# A minibinder against a bacterial toxin 35 domain

Target, a bacterial toxin 35 domain-containing protein from Bacillota: MYQQSVNDSDEDKPEDDSKETNKTLLLEQSQIYKELDNLSSNKIKHIIEGSKGSDHQWKKLVPNKNWNDIQRIIAEVMETGGDVPYKNTASKVKIINDELVQVVYAKMPNGRIRIGDAWVK

Starting minibinder, 66 residues: YPEDEDDLALYGDEDDDDPDVQALLAALLNLLEAAKRNGMTPEGKERLQREVDRNIASFNERRRAA

This is the structural model for those sequences.
């Protein structure tokens, strides 16, 4: 007998994934766009341009370096990238088109995410 | 006007000094370069991303076990 307890309860394990507080990944996505909208103009300029001796190379993916397109890439990397350590904090890394993008972020004590920097490697 | 000096210190001007992290990133870039030589077809891009994800997962499994 096919077991009724199995009504394929094991089939949809992912839908009730272990990391839930409420609306897990959906809240995380919304949080990322909120954090990007809250970045200061100084931080946005640094993300786009980099600093002396460290070009962030966004022209490889966004030829006119407009922030809306860079913002979308950062959000995609944060949502679906792999976890790579960065110093005392964290990063997400993902292939976007034909480039490798890394986004550095910090998890604040209250659990919120703060975007620190992003570049094309 | 330093809105948040700690945020500025998180930017990538300073590569991570951890040699294992540097080796991971170098391996990912090598995978990307090899995929570019093979033409980056849609299927090749998906395979590349999967290989990248696998390398990252393996790296993190090793860090957790250590």
């Amino acid at each position: 007998m096919y077991q009724q307890s199995v009504n394929d309860s094991d089939e949809d394990k992912p839908e009730d994934d272990s990391k839930e507080t409420n609306k897990t990944l959906l809240l995380e996505q919304s949080q990322i766009y909120k954090e990007l909208d809250n970045l200061s103009s100084n931080k946005i300029k640094h993300i786009i341009e980099g600093s002396k001796g460290s070009d962030h190379q966004w022209k490889k993916l966004v030829p006119n370096k407009n922030w809306n397109d860079i913002q979308r890439i950062i959000a995609e990397v944060m949502e679906t990238g792999g976890d790579v350590p960065y110093k005392n904090t964290a990063s997400k890394v993902k292939i976007i088109n034909d480039e490798l993008v890394q986004v550095v972020y910090a998890k604040m004590p209250n659990g919120r995410i703060r975007i620190g920097d992003a570049w094309v490697k | 006007y330093p809105e948040d000096e700690d945020d500025l210190a998180l930017y990538g001007d300073e590569d991570d000094d951890d040699p294992d992290v540097q080796a991971l990133l170098a391996a990912l870039l090598n995978l990307l370069e090899a995929a570019k030589r093979n033409g980056m077809t849609p299927e090749g891009k998906e395979r590349l991303q999967r290989e990248v994800d696998r390398n990252i997962a393996s790296f993190n499994e090793r860090r957790r076990a250590a």

All structures and binding effects described here were computed, and none was measured.

The site had two adjoining regions. In one, an acidic binder loop lay among target His46, Ser51, Ser54, Tyr86, Lys87, Gly116 and Asp117. In the other, the binder's second and third helices covered strands bearing the nonpolar target residues Val84, Pro85, Val93, Ile95 and Leu100. Target Asn97, Asp98 and Glu99 formed a polar rim beside these strands.

Each trial applied several swaps to the template, meaning the best binder so far. The swaps were carried forward only if predicted affinity increased.

## The strand face and the adjoining loop

Trial 1 made V21F/L24V in the second helix, where binder Val21 had rested on target Pro85 and binder Leu24 on target Val84. Predicted affinity fell sharply. Phe21 lay against target Val84 and Tyr86 instead of the proline, while the shorter Val24 had no lasting contact. The redistributed bulk probably fitted the strand poorly, though neither swap could be blamed alone.

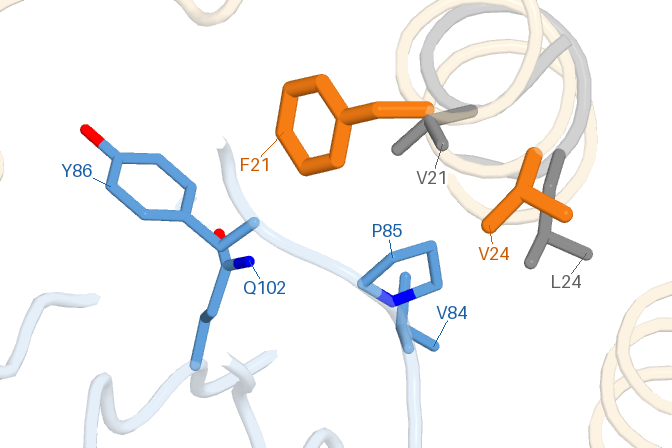
V21F/L24V beside target Val84, Pro85 and Tyr86, with old side chains in gray, new ones in orange and target residues in blue. Only one of the repeated predictions is pictured each time, with dashes for its possible hydrogen bonds; the discussion ignores those that don't recur across predictions.

Trial 2 combined Y11Q/E14V/L24V/L25Y. Binder Tyr11 had touched target His46, and Glu14 had formed a salt bridge with target Lys87. Binder Leu24 had covered target Val84, which Leu25 only grazed. Predicted affinity decreased. Tyr25 gained a hydrogen bond to target Gln102, but Val14 lacked the salt bridge, Val24 scarcely reached its partner, and position 11 lost a backbone hydrogen bond to target Tyr86. These losses may have outweighed the gain.

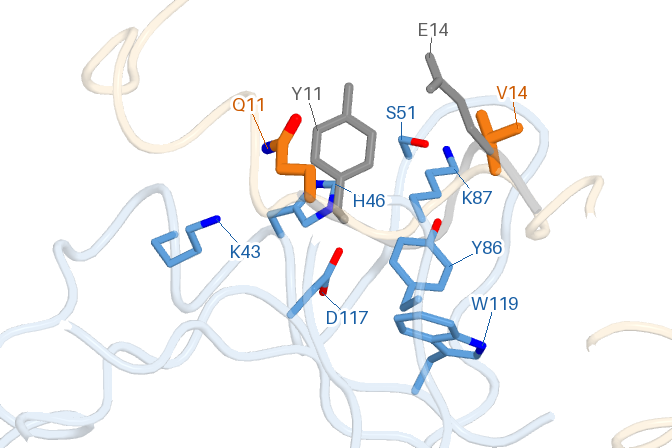
Y11Q/E14V with target His46, Tyr86 and Lys87.

In trial 3, Y1N/V21F replaced the binder residues that touched target Asn42 and Pro85, respectively. Predicted affinity fell. Asn1 found no stable partner, Phe21 shifted to target Val84, and binder Glu14 lost its salt bridge. Both designs with Phe21 had given up that position's proline contact, suggesting that a compact side chain suited it better.

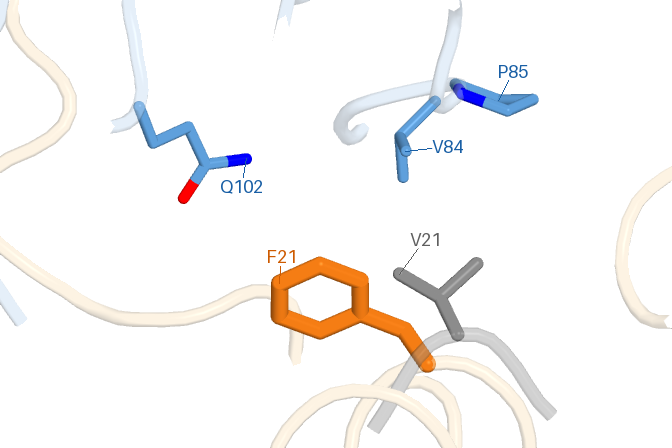
V21F near target Val84, Pro85 and Gln102.

Trial 4 introduced Y11M/I56L. Binder Tyr11 had leaned on target His46, and Ile56 on target Gly82, Asp83 and Val84. Predicted affinity was essentially unchanged. Met11 kept the histidine contact, although the backbone bond to target Tyr86 disappeared, and Leu56 moved to target Val93. Both positions seemed able to accept another sizeable nonpolar group.

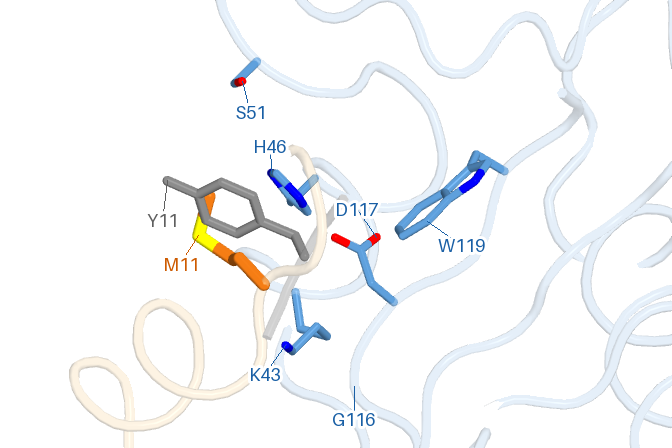
Y11M with target Lys43, His46 and Trp119.

Trial 5 made D4P/G12S/L32Y/Q49H. Binder Asp4 had brushed target Arg114, and the Gly12 backbone had bonded to target Asp117. Binder Leu32 had touched target Ile95, Asp98 and Glu99, while Gln49 had bonded to the backbone of target Ile95. A large decrease in predicted affinity followed. Ser12 bonded to target Tyr86 instead, Tyr32 retained only target Asp98, and nearby binder Lys36 lost its hold on the rim. The larger ring may have crowded that rim, although proline in the first helix or the loss of a flexible glycine could also have contributed.

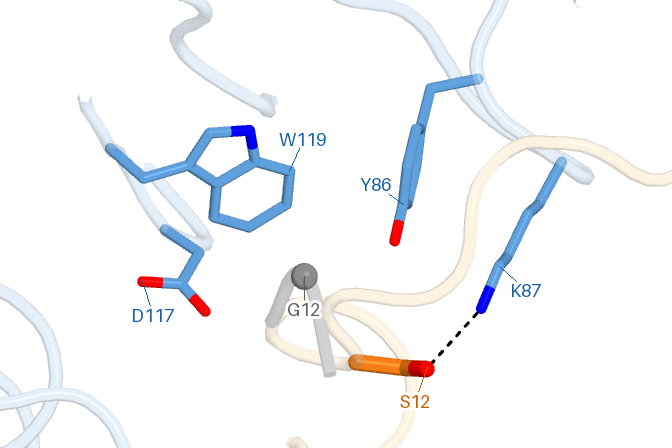
G12S among target Tyr86, Lys87, Asp117 and Trp119.

## The surface around target Gly116

Trial 6 brought L8S/L10M/E14Q/K45Q. Binder Leu8 had skimmed target Asn42 and Lys43, and Leu10 had lain on target Gly116. Binder Glu14 had paired with target Lys87, and Lys45 had bonded to target Asn97. Predicted affinity held about level. Ser8 and Met10 had no persistent contacts, Gln14 turned to target Ser54 and Trp119, and Gln45 bonded to the backbone of target Asn97. The new contacts perhaps offset those lost.

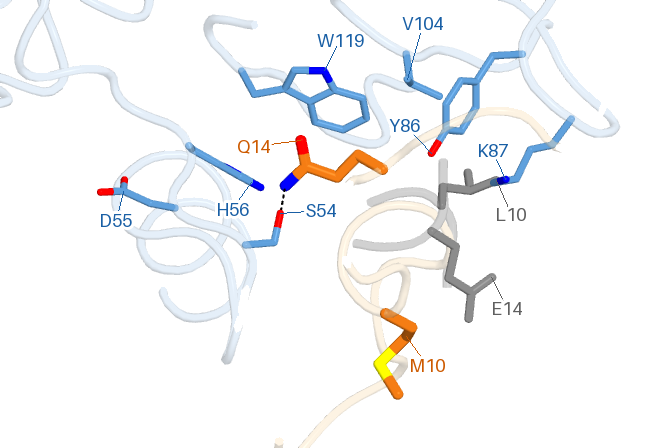
E14Q/L10M with target Ser54, Lys87, Val104 and Trp119.

In trial 7, L10K/L28Y changed the leucine on target Gly116 and another that had only just reached target Val93 and Leu100. Predicted affinity fell steeply. Tyr28 settled against both strand residues, but Lys10 found no lasting partner. Since Met10 had lost the same contact without a net penalty, the likelier causes were the added charge near target Arg114 or the bulk of the tyrosine.

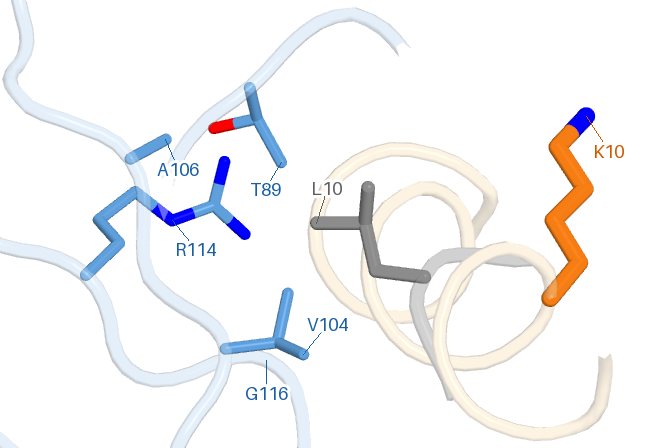
L10K near target Val104, Arg114 and Gly116.

Trial 8 replaced the same two leucines, facing target Gly116 and Leu100, with L10F/L28H. Predicted affinity decreased greatly. Phe10 spread across target Val104, Tyr105, Ala106, Ile115 and Gly116, while His28 made only glancing contact. The contacts alone did not explain the fall. The phenyl ring may have displaced the loop, or polar histidine may have suited its nonpolar surroundings poorly.

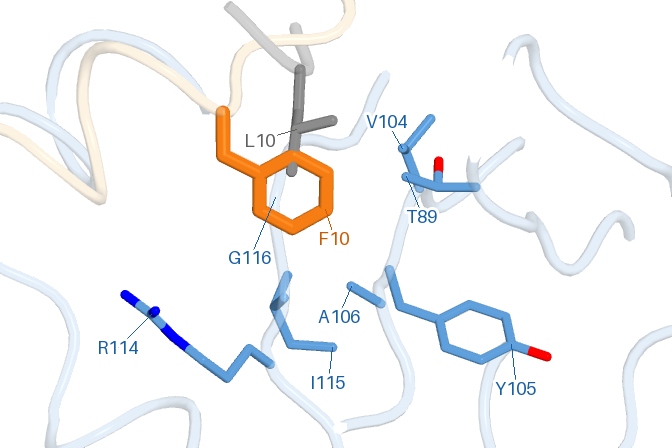
L10F with target Val104, Tyr105, Ala106, Ile115 and Gly116.

## The polar rim and target Lys87

Trial 9 made Y1T/E14D/K45R/N60H. Binder Tyr1 had touched target Asn42, and Glu14 had paired with target Lys87. Binder Lys45 had bonded to target Asn97, and Asn60 to the backbone of target Asp83. Predicted affinity rose, and this design became the template.

Arg45 lay against target Asn97, bonded to its backbone and formed a salt bridge with target Asp98. His60 preserved the existing bond, Asp14 kept only a backbone bond to target Tyr86, and Thr1 had no firm contact. Arginine's broad guanidinium group can serve a carbonyl and a carboxylate together, making it a plausible but unisolated source of the gain.

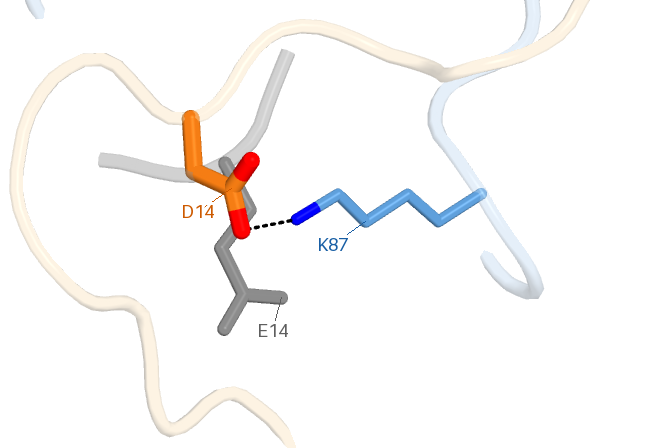
E14D beside target Lys87.

Trial 10 applied V21R/L28I/L29Y/R45K. Binder Val21 had sat on target Pro85, Leu28 and Leu29 had faced target Leu100, and Arg45 had engaged the rim. Predicted affinity decreased. Arg21 bonded to the backbone of target Pro85 and Lys87, and Ile28 fitted against target Leu100, but Tyr29 hardly touched it and Lys45 made no durable contact. The result was consistent with a useful role for arginine at position 45.

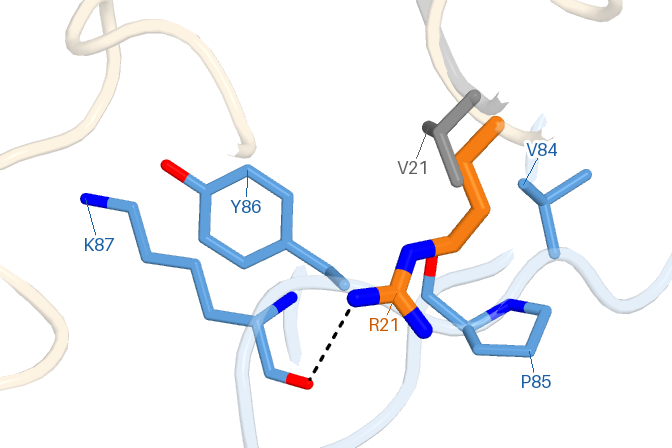
V21R alongside target Val84, Pro85, Tyr86 and Lys87.

Trial 11 introduced D16E/M40Q. Binder Asp16 had rested against target Lys87 and bonded to its backbone, while Met40 had touched target Asp98. The result was a fall in predicted affinity. Gln40 kept its contact, but Glu16 retained only the hydrogen bond, and binder Asp14 and Arg45 lost their bonds to target Tyr86 and Asn97. An extra methylene at position 16 may have nudged the loop out of register.

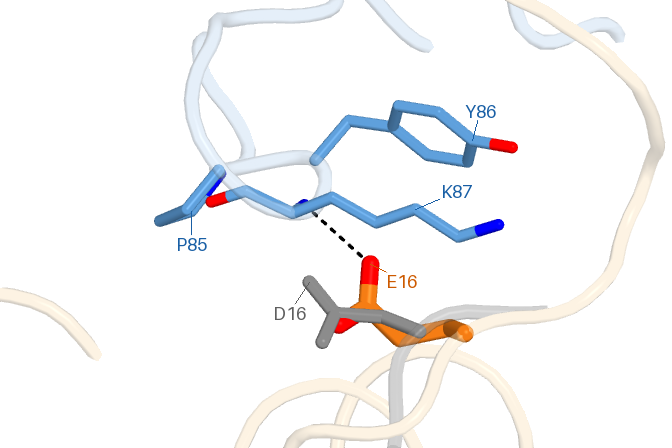
D16E with target Pro85, Tyr86 and Lys87.

## The patch at target Ile95 and Leu100

Trial 12 made L28I/Q49H. In the template, binder Leu28 had only grazed target Val93 and Leu100, as Gln49 had target Lys94 and Ile95. Predicted affinity increased, and both swaps entered the template. Ile28 now nestled against target Leu100 and His49 against target Ile95, although binder Val52 eased away from the latter.

Modest changes of shape appeared to have tightened loose packing. Each swap had earlier been part of a set that lowered predicted affinity, a reminder that a combination's outcome need not describe its members.

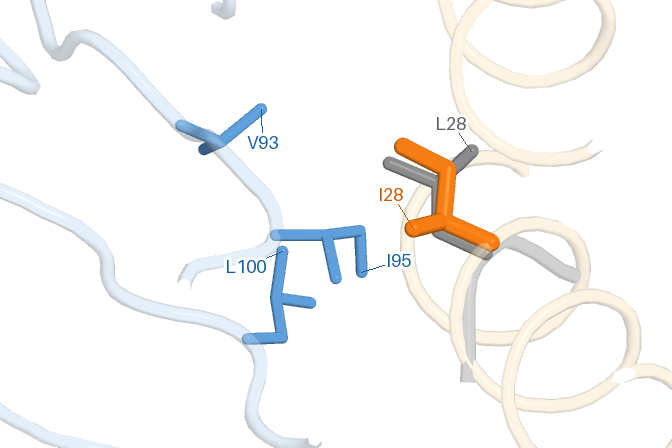
L28I facing target Val93, Ile95 and Leu100.

In trial 13, L29F/G44V altered a binder leucine on target Leu100 and a glycine with no regular partner. Predicted affinity barely moved. Phe29 covered the same residue, and Val44 remained out of contact, so the added bulk apparently offered little.

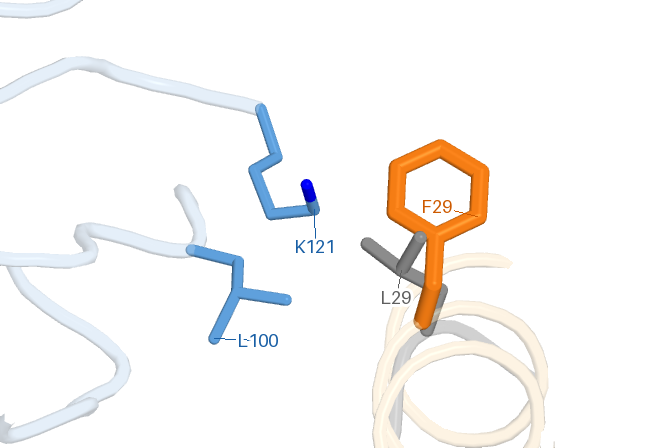
L29F near target Leu100 and Lys121.

## The acidic loop and the third helix

Trial 14 combined L10H/D13S/H49F/V52Y. Binder Leu10 had lain on target Gly116. Binder Asp13, though close to the like charge of target Asp117, had hydrogen-bonded to target His46, Ser51, Ser54 and His56. Binder His49 and, faintly, Val52 had touched target Ile95. Predicted affinity fell.

Phe49 kept its contact and Tyr52 engaged target Val93 and Ile95, but His10 sat loosely and Ser13 lost the whole polar network. A carboxylate can accept hydrogen bonds from several directions, and a lone hydroxyl probably could not replace it.

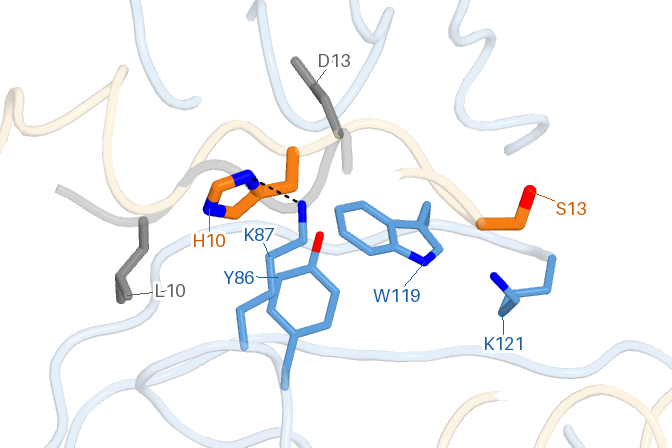
D13S/L10H with target Tyr86, Lys87, Trp119 and Lys121, the old binder overlaid on the new pose.

Trial 15 brought L10A/Y11Q/K36G/V52I. The old binder residues had touched, in order, target Gly116, His46, Asp98 and, lightly, Ile95. Predicted affinity decreased. Gln11 bonded to target His46 and Ile52 closed on target Ile95, but Ala10 only skimmed the surface, and neither Gly36 nor binder Met40 held target Asp98. Lost packing was a likely cause, and glycine may also have weakened the second helix.

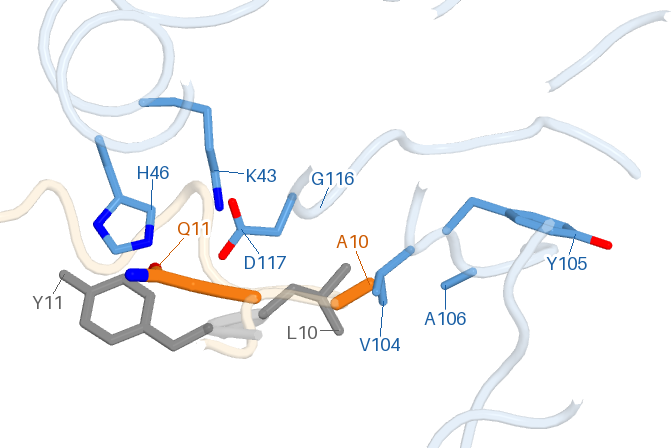
L10A/Y11Q among target His46, Val104, Gly116 and Asp117.

## The flanks near target Lys43 and Pro85

Trial 16 made D7F/F59Q. Binder Asp7 had brushed target Lys43, and Phe59 had covered target Pro85. Predicted affinity fell. Phe7 found no consistent partner, and Gln59 scarcely met the proline. Aromatic faces stack well on proline rings, so removing that pairing was a plausible cost.

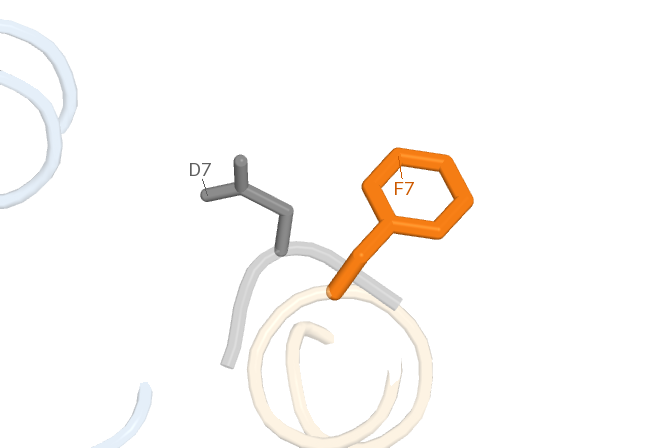
D7F with the old binder overlaid on the new pose and no target residue near enough to draw.

Trial 17 used D7F/L48F, replacing the aspartate near target Lys43 and a leucine that rested on target Ile95. The decrease in predicted affinity was large. Phe7 now reached target Tyr105, Ala106 and Arg114 through Gly116. Phe48 kept its partner, but binder Arg45 lost its bond to target Asn97. The contacts did not account for so large a fall, though the ring at 48 may have strained the packing between the binder's helices.

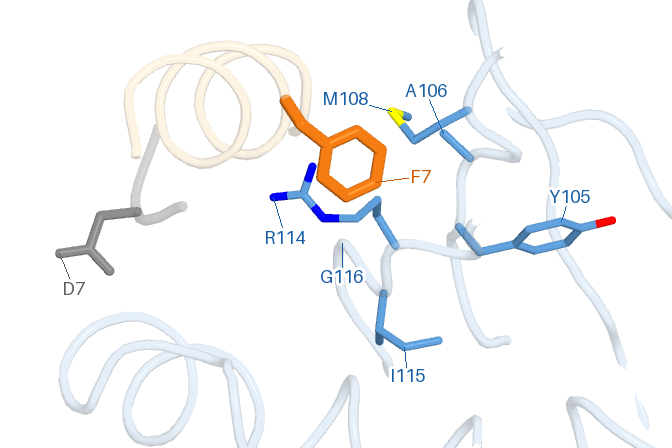
D7F with target Tyr105, Ala106, Arg114 and Ile115, the old binder overlaid on the new pose.

## The segment from target Val84 to Lys87

Trial 18 introduced G12W/V21W/L29F/F59Y. The backbone of binder Gly12 had bonded to target Tyr86 and Asp117. Binder Val21 and Phe59 had shared target Pro85, and Leu29 had touched target Leu100. Predicted affinity decreased. Trp12 made broad contact around target Tyr86 through Thr89 but lacked the glycine's backbone bonds. Trp21 left the proline, Tyr59 stayed on it, and Phe29 shifted to target Lys121. Binder Asp14 and Asp15 traded partners, suggesting that the added bulk had moved the loop.

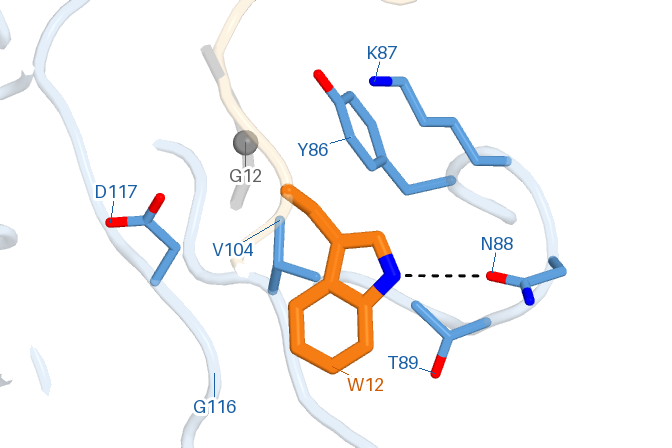
G12W among target Tyr86, Lys87, Asn88, Thr89 and Val104.

Trial 19 made D6T/D16F/L24F/L25F. Binder Asp6 had grazed target Lys43 and Arg114, and Asp16 had engaged target Tyr86 and Lys87. Binder Leu24 and Leu25 had rested on target Val84 and Lys121, respectively. Predicted affinity fell. Thr6 met target Arg114, Phe24 kept its partner and Phe25 spread across the strands. However, Phe16 lacked the bond to the backbone of target Lys87, and binder Asp14 and Arg45 also lost hydrogen bonds. The extra nonpolar contact apparently did not repay these losses.

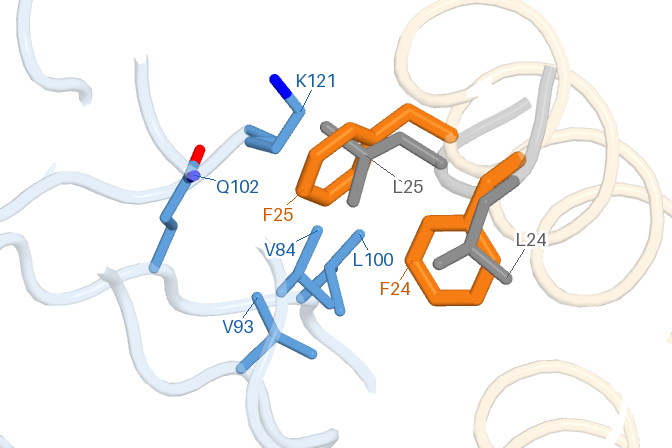
L25F/L24F over target Val84, Val93, Leu100, Gln102 and Lys121.

## The whole interface

The best design carried Y1T/E14D/K45R/N60H from trial 9 and L28I/Q49H from trial 12. Its interface was modelled with confidence, and its predicted affinity exceeded that of the starting binder.

Final sequence: TPEDEDDLALYGDDDDDDPDVQALLAAILNLLEAAKRNGMTPEGRERLHREVDRNIASFHERRRAA

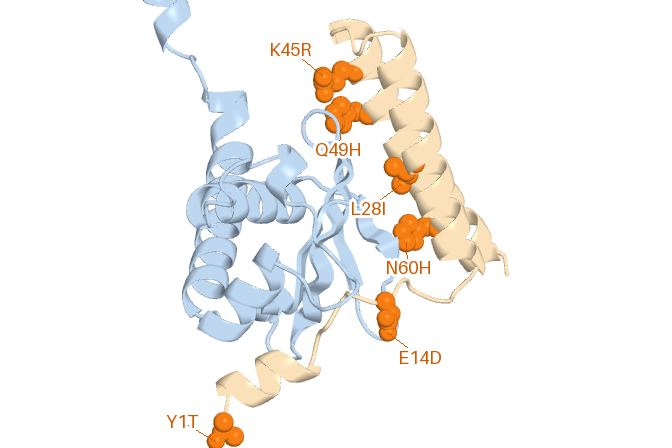
The final complex, with the target in pale blue, the binder in pale orange and side chains that differ from the start as orange spheres.

The predictions favored a binder loop with leucine at 10, a large side chain such as tyrosine at 11, glycine at 12 and a run of short acidic residues. In the final model, binder Asp13 bonded to the target's histidines and serines, Asp14 and Asp16 held target Tyr86 and Lys87, and Asp15 paired with target Lys121.

Over the strands, they favored mostly aliphatic binder side chains: Leu24 and Ile56 on target Val84, Ile28 and Leu29 on target Leu100, and Leu32 and Leu48, joined by His49, on target Ile95. Target Pro85 was best matched by compact Val21 and aromatic Phe59, and the acidic rim by Arg45.

Because swaps always came in groups, the cautions remained inferences. The predictions disfavored designs with large rings at binder positions 10, 12, 21, 28, 32 or 48, and those that replaced Asp13 or Asp16. Added contact repeatedly failed to raise predicted affinity when the loop's hydrogen bonds were lost along the way.